The target was the SOS-response transcriptional repressor LexA from an unclassified Alcanivorax.

Target sequence: MEYGDRLRNARTAKGYSQQQLAEVSGVPQGTISKIERGDQQTSRYDLALSEALEVSAKWLQTGHGPKSPHSNLAESPARYSNQIATAPVISHVQAGQWAEAIDLYSPGDGIEHRSVPAGTSENAIWLKVVGDSMTNPNGNPSIPEGSIVLVDPDLPPDNGKLVVAKLVDSNEVTLKKLVIDAGRKWLKPLNPAYPMIEINGNCNIVGVVKRMEYDF

Starting binder sequence: SNGLTDEEQDRVDEFERLVGKHEALLAETADFLRYGNPGDPIMRDEYRQRLERSVRKMKRALKKVLQ

The predicted pose of the binder on its target:
């Protein structure tokens, strides 16, 4: 399968027209058309196109290796690192400031990083779970202290999702279940010994929990 | 060639990538305002946070280009 065929297939799988891909990637529509026809080399635009299509730049360029978007950070010329995307493992205080600090957490910064599943936002973080407010004595789901949770700020915060929220008067975040009931919205701990918090202009939803990991 | 080192070109490319992502986010936000539920304060705040984050990333990348 040639490069142009891989580009066309990835673009149509995302549901993009050439013009929509141009808008998302910043690559001119005419250039995308020429690349898909095989009329133009693509090396300058490989990263932009692969990021927009959420595929590996190496896979797009060569047809080899995993299609996973995690390798796009590893393909950055400023960082000739591995092809697996990672996210920083951070505290509740660091997460409370993350919107201003997320690009400061990169491989080589002395902070632990851990791999993330395919399709995870480049803005994602792993949050260390402290305390037992999400320890559910009545069954599942339960998120024990010592777990890390993958927080994706680009997933929509729908009813029933586990979310990370920042109360406006706090310097750290809290992990809760988002509950929407009779037009009212709540942050519900999975541990019933802790109180629910009504959402009433008093917090921001920072991200949606996608995954939990626990190391013994 | 344009006279930039590989590292300088990488910084320019990263800035241009982030601009493109911001443009896409603006289009998605416009669709939300037109066809979504813009009265939902949680979703309004989600888009606000995404836009602000995108702007901050572009500003930081631009600083690296201009160093």
């Amino acid at each position: 399968m040639e490069y142009g065929d891989r580009l066309r297939n990835a673009r149509t799988a995302k549901g993009y027209s050439q013009q929509q891909l141009a808008e998302v990637s910043g690559v001119p529509q005419g250039t995308i058309s020429k690349i898909e026809r095989g009329d133009q080399q693509t090396s300058r635009y490989d990263l932009a196109l692969s990021e927009a299509l959420e595929v590996s730049a190496k896979w797009l360029q060569t047809g080899h290796g995993p299609k996973s978007p995690h390798s796009n950070l590893a393909e950055s010329p400023a960082r000739y690192s591995n092809q697996i995307a990672t996210a920083p493992v951070i505290s509740h205080v660091q997460a409370g400031q993350w919107a201003e600090a997320i690009d400061l957490y990169s491989p080589g910064d002395g902070i632990e990083h851990r791999s993330v599943p395919a399709g995870t936002s480049e803005n994602a973080i792993w949050l260390k779970v402290v305390g037992d407010s999400m320890t559910n004595p009545n069954g599942n789901p339960s998120i024990p202290e010592g777990s890390i949770v993958l927080v994706d700020p680009d997933l929509p915060p729908d009813n029933g999702k586990l979310v990370v929220a920042k109360l406006v008067d706090s310097n750290e975040v809290t992990l809760k279940k988002l509950v929407i009931d009779a037009g009212r919205k709540w942050l519900k701990p999975l541990n019933p010994a802790y109180p629910m918090i009504e959402i009433n202009g008093n917090c921001n939803i920072v991200g949606v929990v996608k995954r939990m990991e626990y190391d013994f | 060639s344009n006279g930039l080192t590989d590292e300088e070109q990488d910084r320019v490319d990263e800035f241009e990538r982030l601009v493109g992502k911001h443009e896409a986010l603006l289009a998605e936000t416009a669709d939300f305002l037109r066809y979504g539920n813009p009265g939902d304060p949680i979703m309004r705040d989600e888009y606000r946070q995404r836009l602000e984050r995108s702007v901050r990333k572009m500003k930081r990348a631009l600083k690296k280009v201009l160093q």

All structures and binding effects here were computed, so none should be taken as an experimental result.

The first candidate was Q49L+R53W, and predicted binding to the target dropped steeply. Both positions lay in the binder's second helix. Q49 had hydrogen-bonded to the backbone of target I205, while R53 had rested against target N123 and P153 and formed a salt bridge with D154. Leucine cannot make that side-chain hydrogen bond, and tryptophan replaces a flexible, charged arm with a bulky neutral ring. The candidate had no reliable bound structure, so there were no new contacts to inspect, and the starting design remained the template.

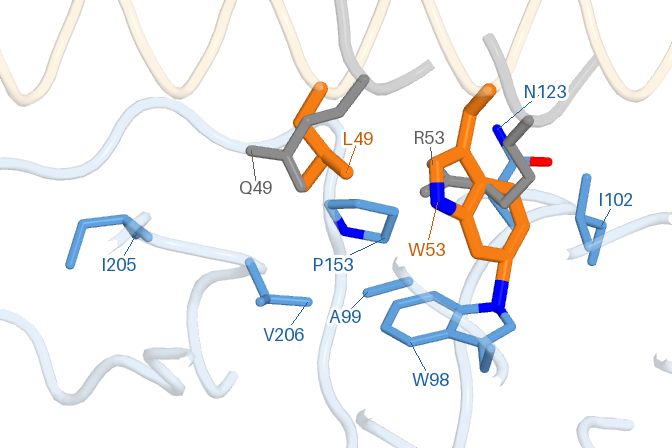
Binder substitutions Q49L+R53W near target N123, P153 and I205, with old side chains in gray, new ones in orange and target residues in blue. Here and below, any dashes link polar atoms that lie close in one sampled model; the discussion ignores those that don't recur across predictions.

A27E+E46W, applied to the starting design, yielded a much tighter binder in the model. Position 27, in the first helix, had no consistent target contact before or after. In the second helix, E46 had put a negative charge close to target D154. W46 instead lay along target D154, L155, P156 and P157 and hydrogen-bonded to the backbone of P153. The binder repositioned, and its R53 lost the salt bridge to target D154. Trading charge repulsion for an aromatic ring against a proline-rich loop is the likely explanation, although neither substitution was tested alone. This candidate became the template.

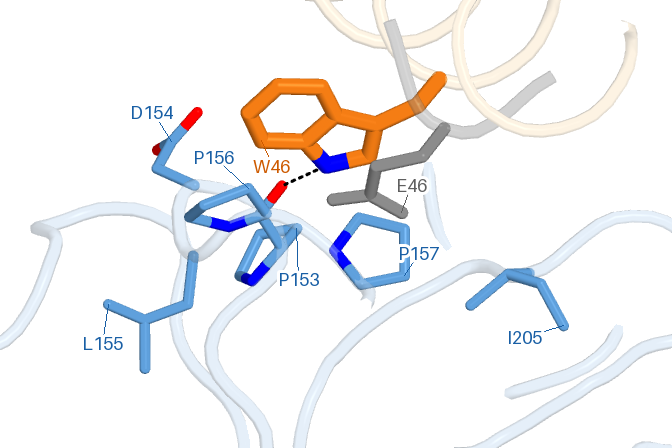
Binder substitution E46W beside the target loop from P153 to P157.

The R53K mutation compromised predicted affinity. In the template, binder R53 had leaned on target I102, N123 and P153, whereas lysine kept only I102 as the pose adjusted. The charge was the same, which suggests that arginine's reach and broad, flat guanidinium group mattered here. R53 stayed.

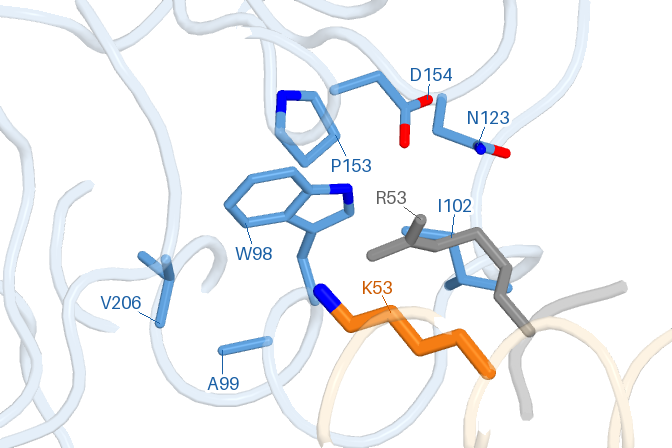
Binder substitution R53K near target I102, N123 and P153.

Modelling D13E suggested essentially unchanged binding. D13, in the binder's first helix, had no lasting contact with the target, and the longer glutamate only grazed target R79 in a shifted pose. So marginal a contact apparently added little, and the template was kept.

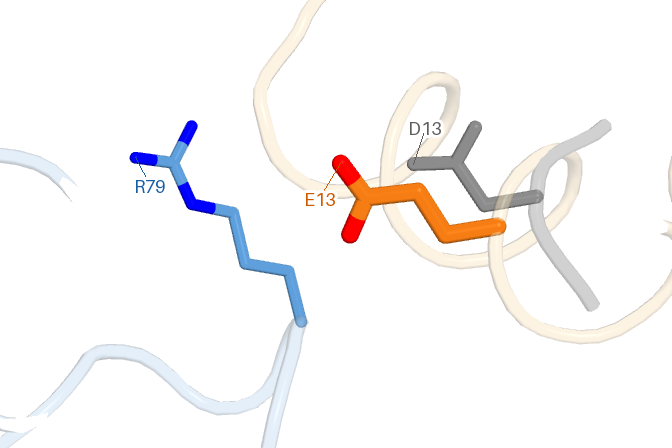
Binder substitution D13E with target R79.

Next came R17E+A24D, both in the first helix, and binding fell, per the model. Binder R17 had formed a salt bridge with target E122, and A24 had brushed target P28. Neither acidic replacement held a target contact. The binder moved and its K21 paired with target E122, but that did not make up the difference. Reversing the charge of a salt-bridge partner is a plausible cause, though A24D may have contributed. Both were discarded.

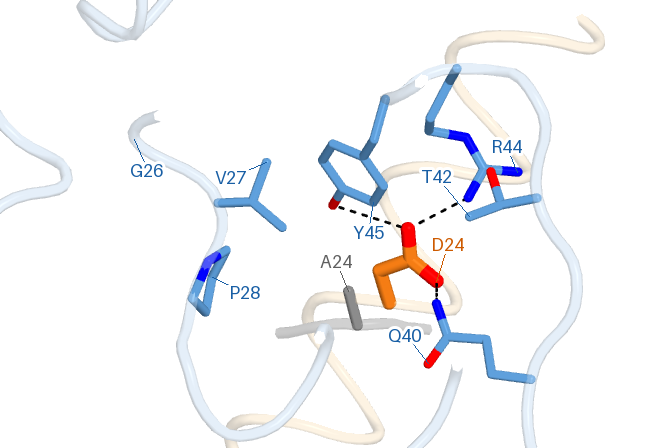
Binder substitution A24D near target P28, T42 and R44.

R17L on its own yielded a looser predicted binder. Leucine gave up the salt bridge to target E122 and made only glancing contact with target Q61. In the altered pose, binder K21 paired with target E122 and binder R53 with target D154, yet the candidate still trailed the template. With both an acidic and a hydrophobic replacement appearing in weaker candidates, position 17 seemed to favor a positive charge, and R17 was retained.

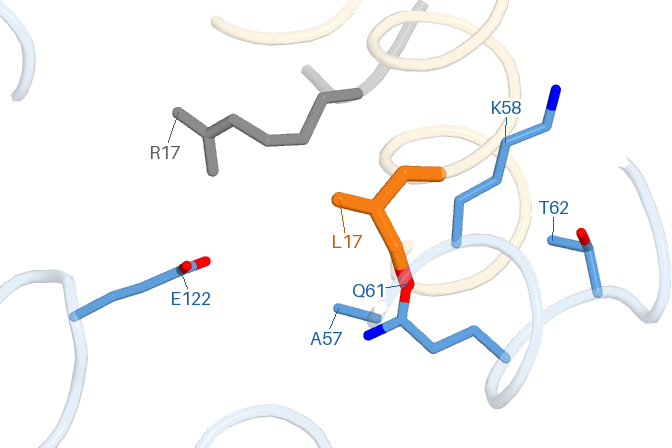
Binder substitution R17L near target Q61 and E122.

The I42V+R50Q pair severely compromised computed affinity. Binder I42, in the second helix, had sat against target P157, K185 and I199, and the shorter valine no longer reached I199. Binder R50, in the same helix, had formed a salt bridge with target D154, while the neutral glutamine hydrogen-bonded to the backbone of target P153 instead.

The accompanying movement took binder R53 off target N123 and brought binder E14 near the like-charged target E122, although binder K21 gained a salt bridge there. Reduced packing and the lost charge at position 50 could both have hurt, and the template did not change.

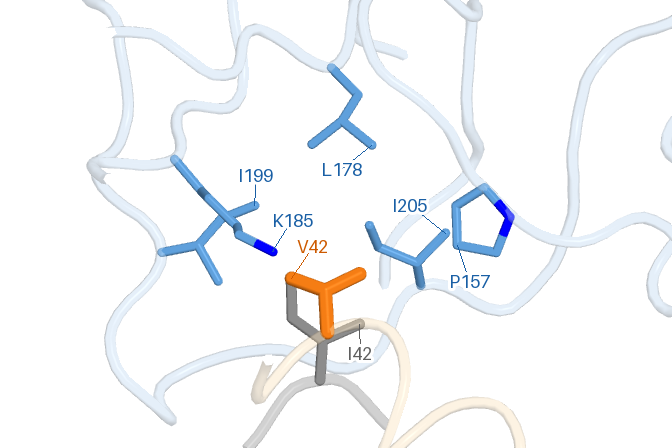
Binder substitution I42V near target P157, K185 and I199.

Evaluating I42M suggested better binding. With some adjustment of the pose, methionine kept isoleucine's contacts with target P157 and K185, let go of I199, and reached L178 and I205. A longer, unbranched side chain can bend into spaces that a beta-branched one cannot, which probably suited these hydrophobic residues on the target's strands. Since this was a single substitution, the gain belonged to M42, and the template now carried A27E+I42M+E46W.

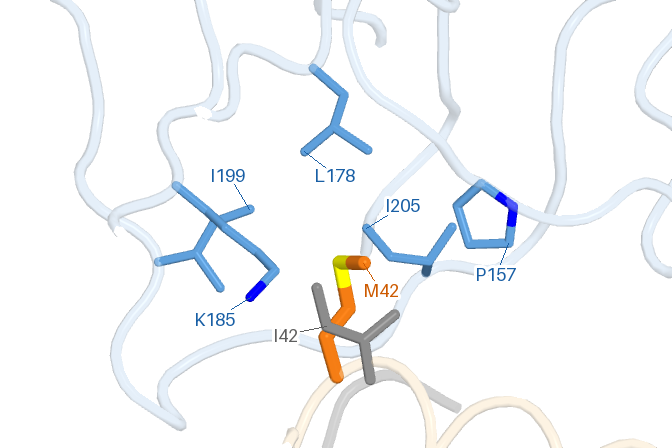
Binder substitution I42M among target P157, L178, K185, I199 and I205.

With D40K, predicted binding dropped sharply. D40, in the loop just before the binder's second helix, had formed a salt bridge with target K185. Lysine found no stable partner, the binder shifted, and its R56 lost a hydrogen bond to the backbone of target A99. The charge reversal presumably turned an attraction to target K185 into a repulsion, with effects felt well along the helix. D40 was kept.

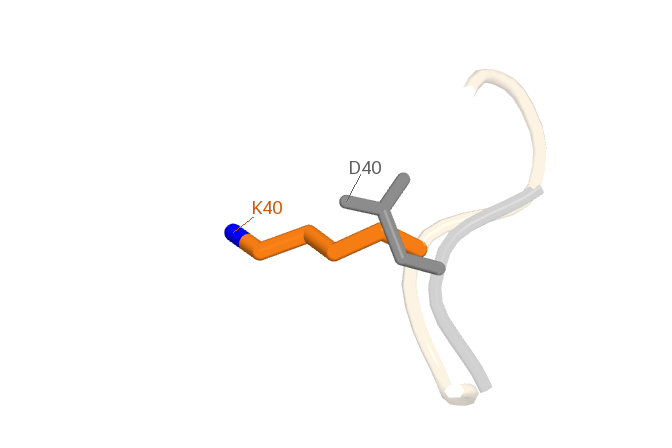
Binder substitution D40K, with the old binder overlaid on the new pose and no target residue close enough to be drawn.

Q49H yielded a binder predicted to be about equivalent to the template. Binder Q49's hydrogen bond to the backbone of target I205 gave way to histidine packing against the neighboring N204, in a changed pose. That hydrogen bond therefore looked replaceable, at least by a polar ring that found a contact of its own. With no clear gain, Q49 stayed.

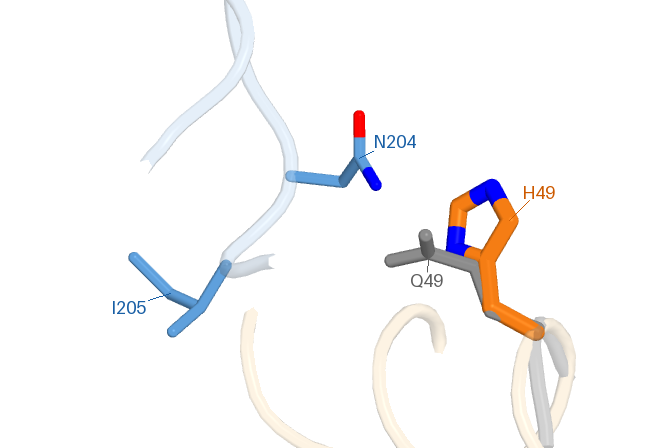
Binder substitution Q49H beside target N204 and I205.

The K21F+R50K combination cut predicted affinity heavily. Binder K21 had only skimmed target E122 in this template, and phenylalanine made no persistent contact. Binder R50 had both packed against target D154 and formed a salt bridge with it, but lysine preserved only the packing.

As the binder resettled, its R53 left target I102 and bonded to D154 and the backbone of P153. Binder R56 picked up packing on target A101 but lost its hydrogen bond to A99. The missing salt bridge at position 50 was a reasonable suspect, but this candidate could not separate the two substitutions. Neither was adopted.

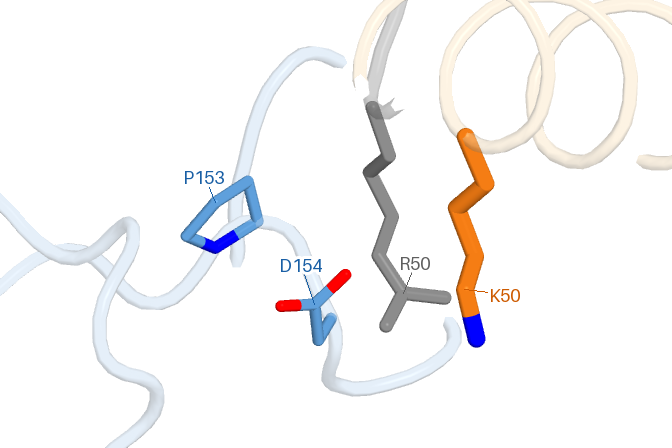
Binder substitution R50K beside target P153 and D154.

Modelling K21I+R53K suggested much poorer binding. Isoleucine lost binder K21's faint contact with target E122. Lysine at 53 again held on to target I102 but not N123 or P153, and in the new pose it hydrogen-bonded to the backbone of target A99, a bond that binder R56 lost. R53K alone had cost less, which hints that removing K21 added to the damage, although that comparison involved an earlier template. The current one was kept.

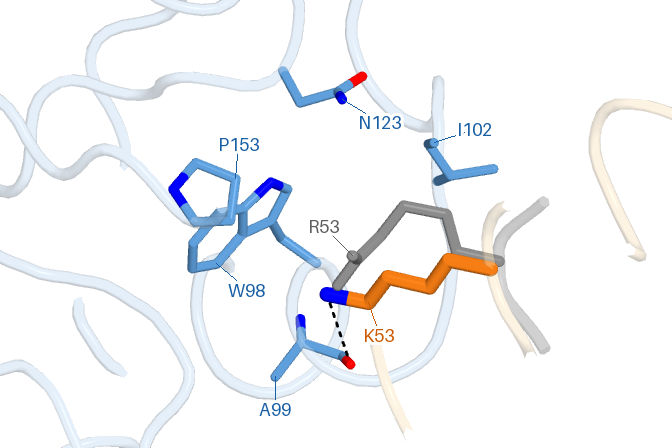
Binder substitution R53K near target A99, I102, N123 and P153.

E16D was tried next, and binding held about steady, per the model. Binder E16, in the first helix, had been just within reach of target R44, and the shorter aspartate made no regular contact once the pose shifted. That fringe interaction was apparently dispensable. The template retained E16.

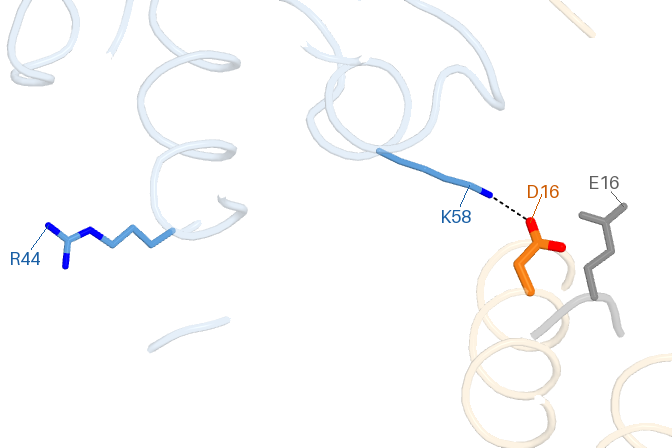
Binder substitution E16D near target R44 and K58.

A24E+D45E yielded a binder on a par with the template in the prediction. Position 24 stayed out of steady contact with the target as either residue. In the second helix, D45 had made only light contact with target N204, and the longer glutamate packed against it. The binder also moved, with its R56 switching its backbone hydrogen bond from target A99 to E100. These exchanges brought no evident net benefit and were not carried forward.

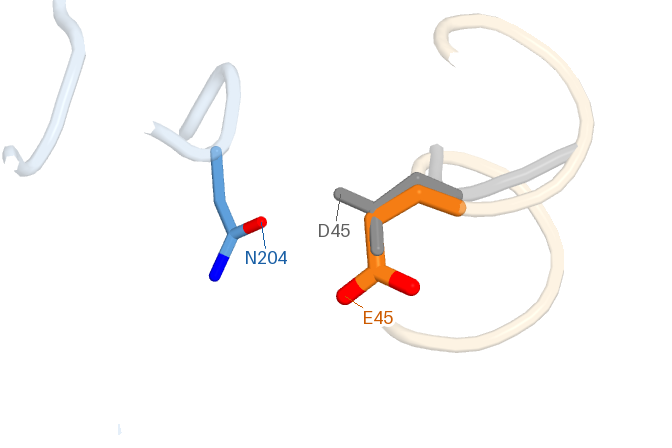
Binder substitution D45E beside target N204, with the old binder overlaid on the new pose.

The W46F mutation spared predicted affinity. Phenylalanine cannot donate tryptophan's hydrogen bond to the backbone of target P153, but despite a pose shift it covered the same stretch from target D154 to P157. This suggests that aromatic packing mattered more at binder position 46 than the hydrogen bond did. W46 remained in the template.

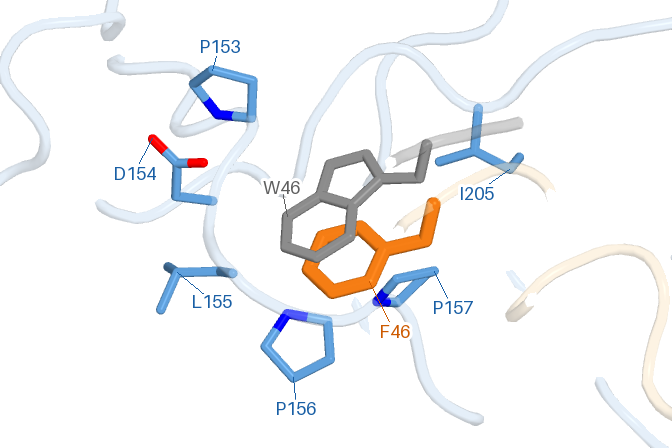
Binder substitution W46F against the target loop from P153 to P157.

Evaluating R50K alone suggested poorer binding. Lysine still packed against target D154 but lost arginine's salt bridge, and binder R53 taking up that pairing in a shifted pose did not compensate. Positive charge alone seemed insufficient, perhaps because arginine's reach and geometry fit the carboxylate better. The loss was smaller than with K21F+R50K on the same template, implying that K21F had carried a cost that its weak original contact did not readily explain. R50 stayed.

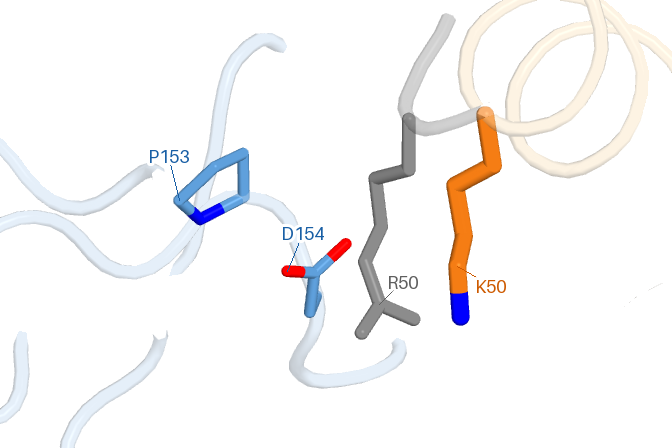
Binder substitution R50K with target P153 and D154.

The best design overall was A27E+I42M+E46W, with a confidently modelled interface and predicted binding far better than that of the starting design.

Final binder sequence: SNGLTDEEQDRVDEFERLVGKHEALLEETADFLRYGNPGDPMMRDWYRQRLERSVRKMKRALKKVLQ

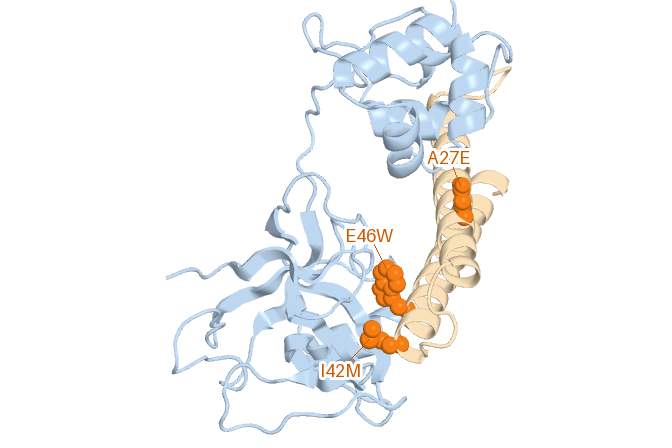
The final complex, with the target in pale blue, the binder in pale orange and the side chains that differ from the start as orange spheres.

For this target, the predictions favored an interface carried mainly by the binder's second helix. They favored an aromatic residue at binder position 46, tryptophan or phenylalanine, against the target's P153 to P157 loop, and a long, flexible hydrophobe such as methionine at 42, reaching target L178 and I205. Around that core they favored an acid at binder position 40 facing target K185, and arginines at 17 for target E122, at 50 for D154, and at 53 for I102, N123 and P153.

Binder M43 on target P157, R56 on A99, K57 on E122 and N123, and R60 on D103 also lined the modelled interface, but were never varied. Binder position 49 accepted glutamine or histidine, and conservative changes at 13, 16 and 45 made little predicted difference. The predictions argued against reversing the charge at 40, removing it at 17, using lysine for arginine at 50 or 53, and, less directly, placing an acid at 46 beside target D154 or a hydrophobe at 21.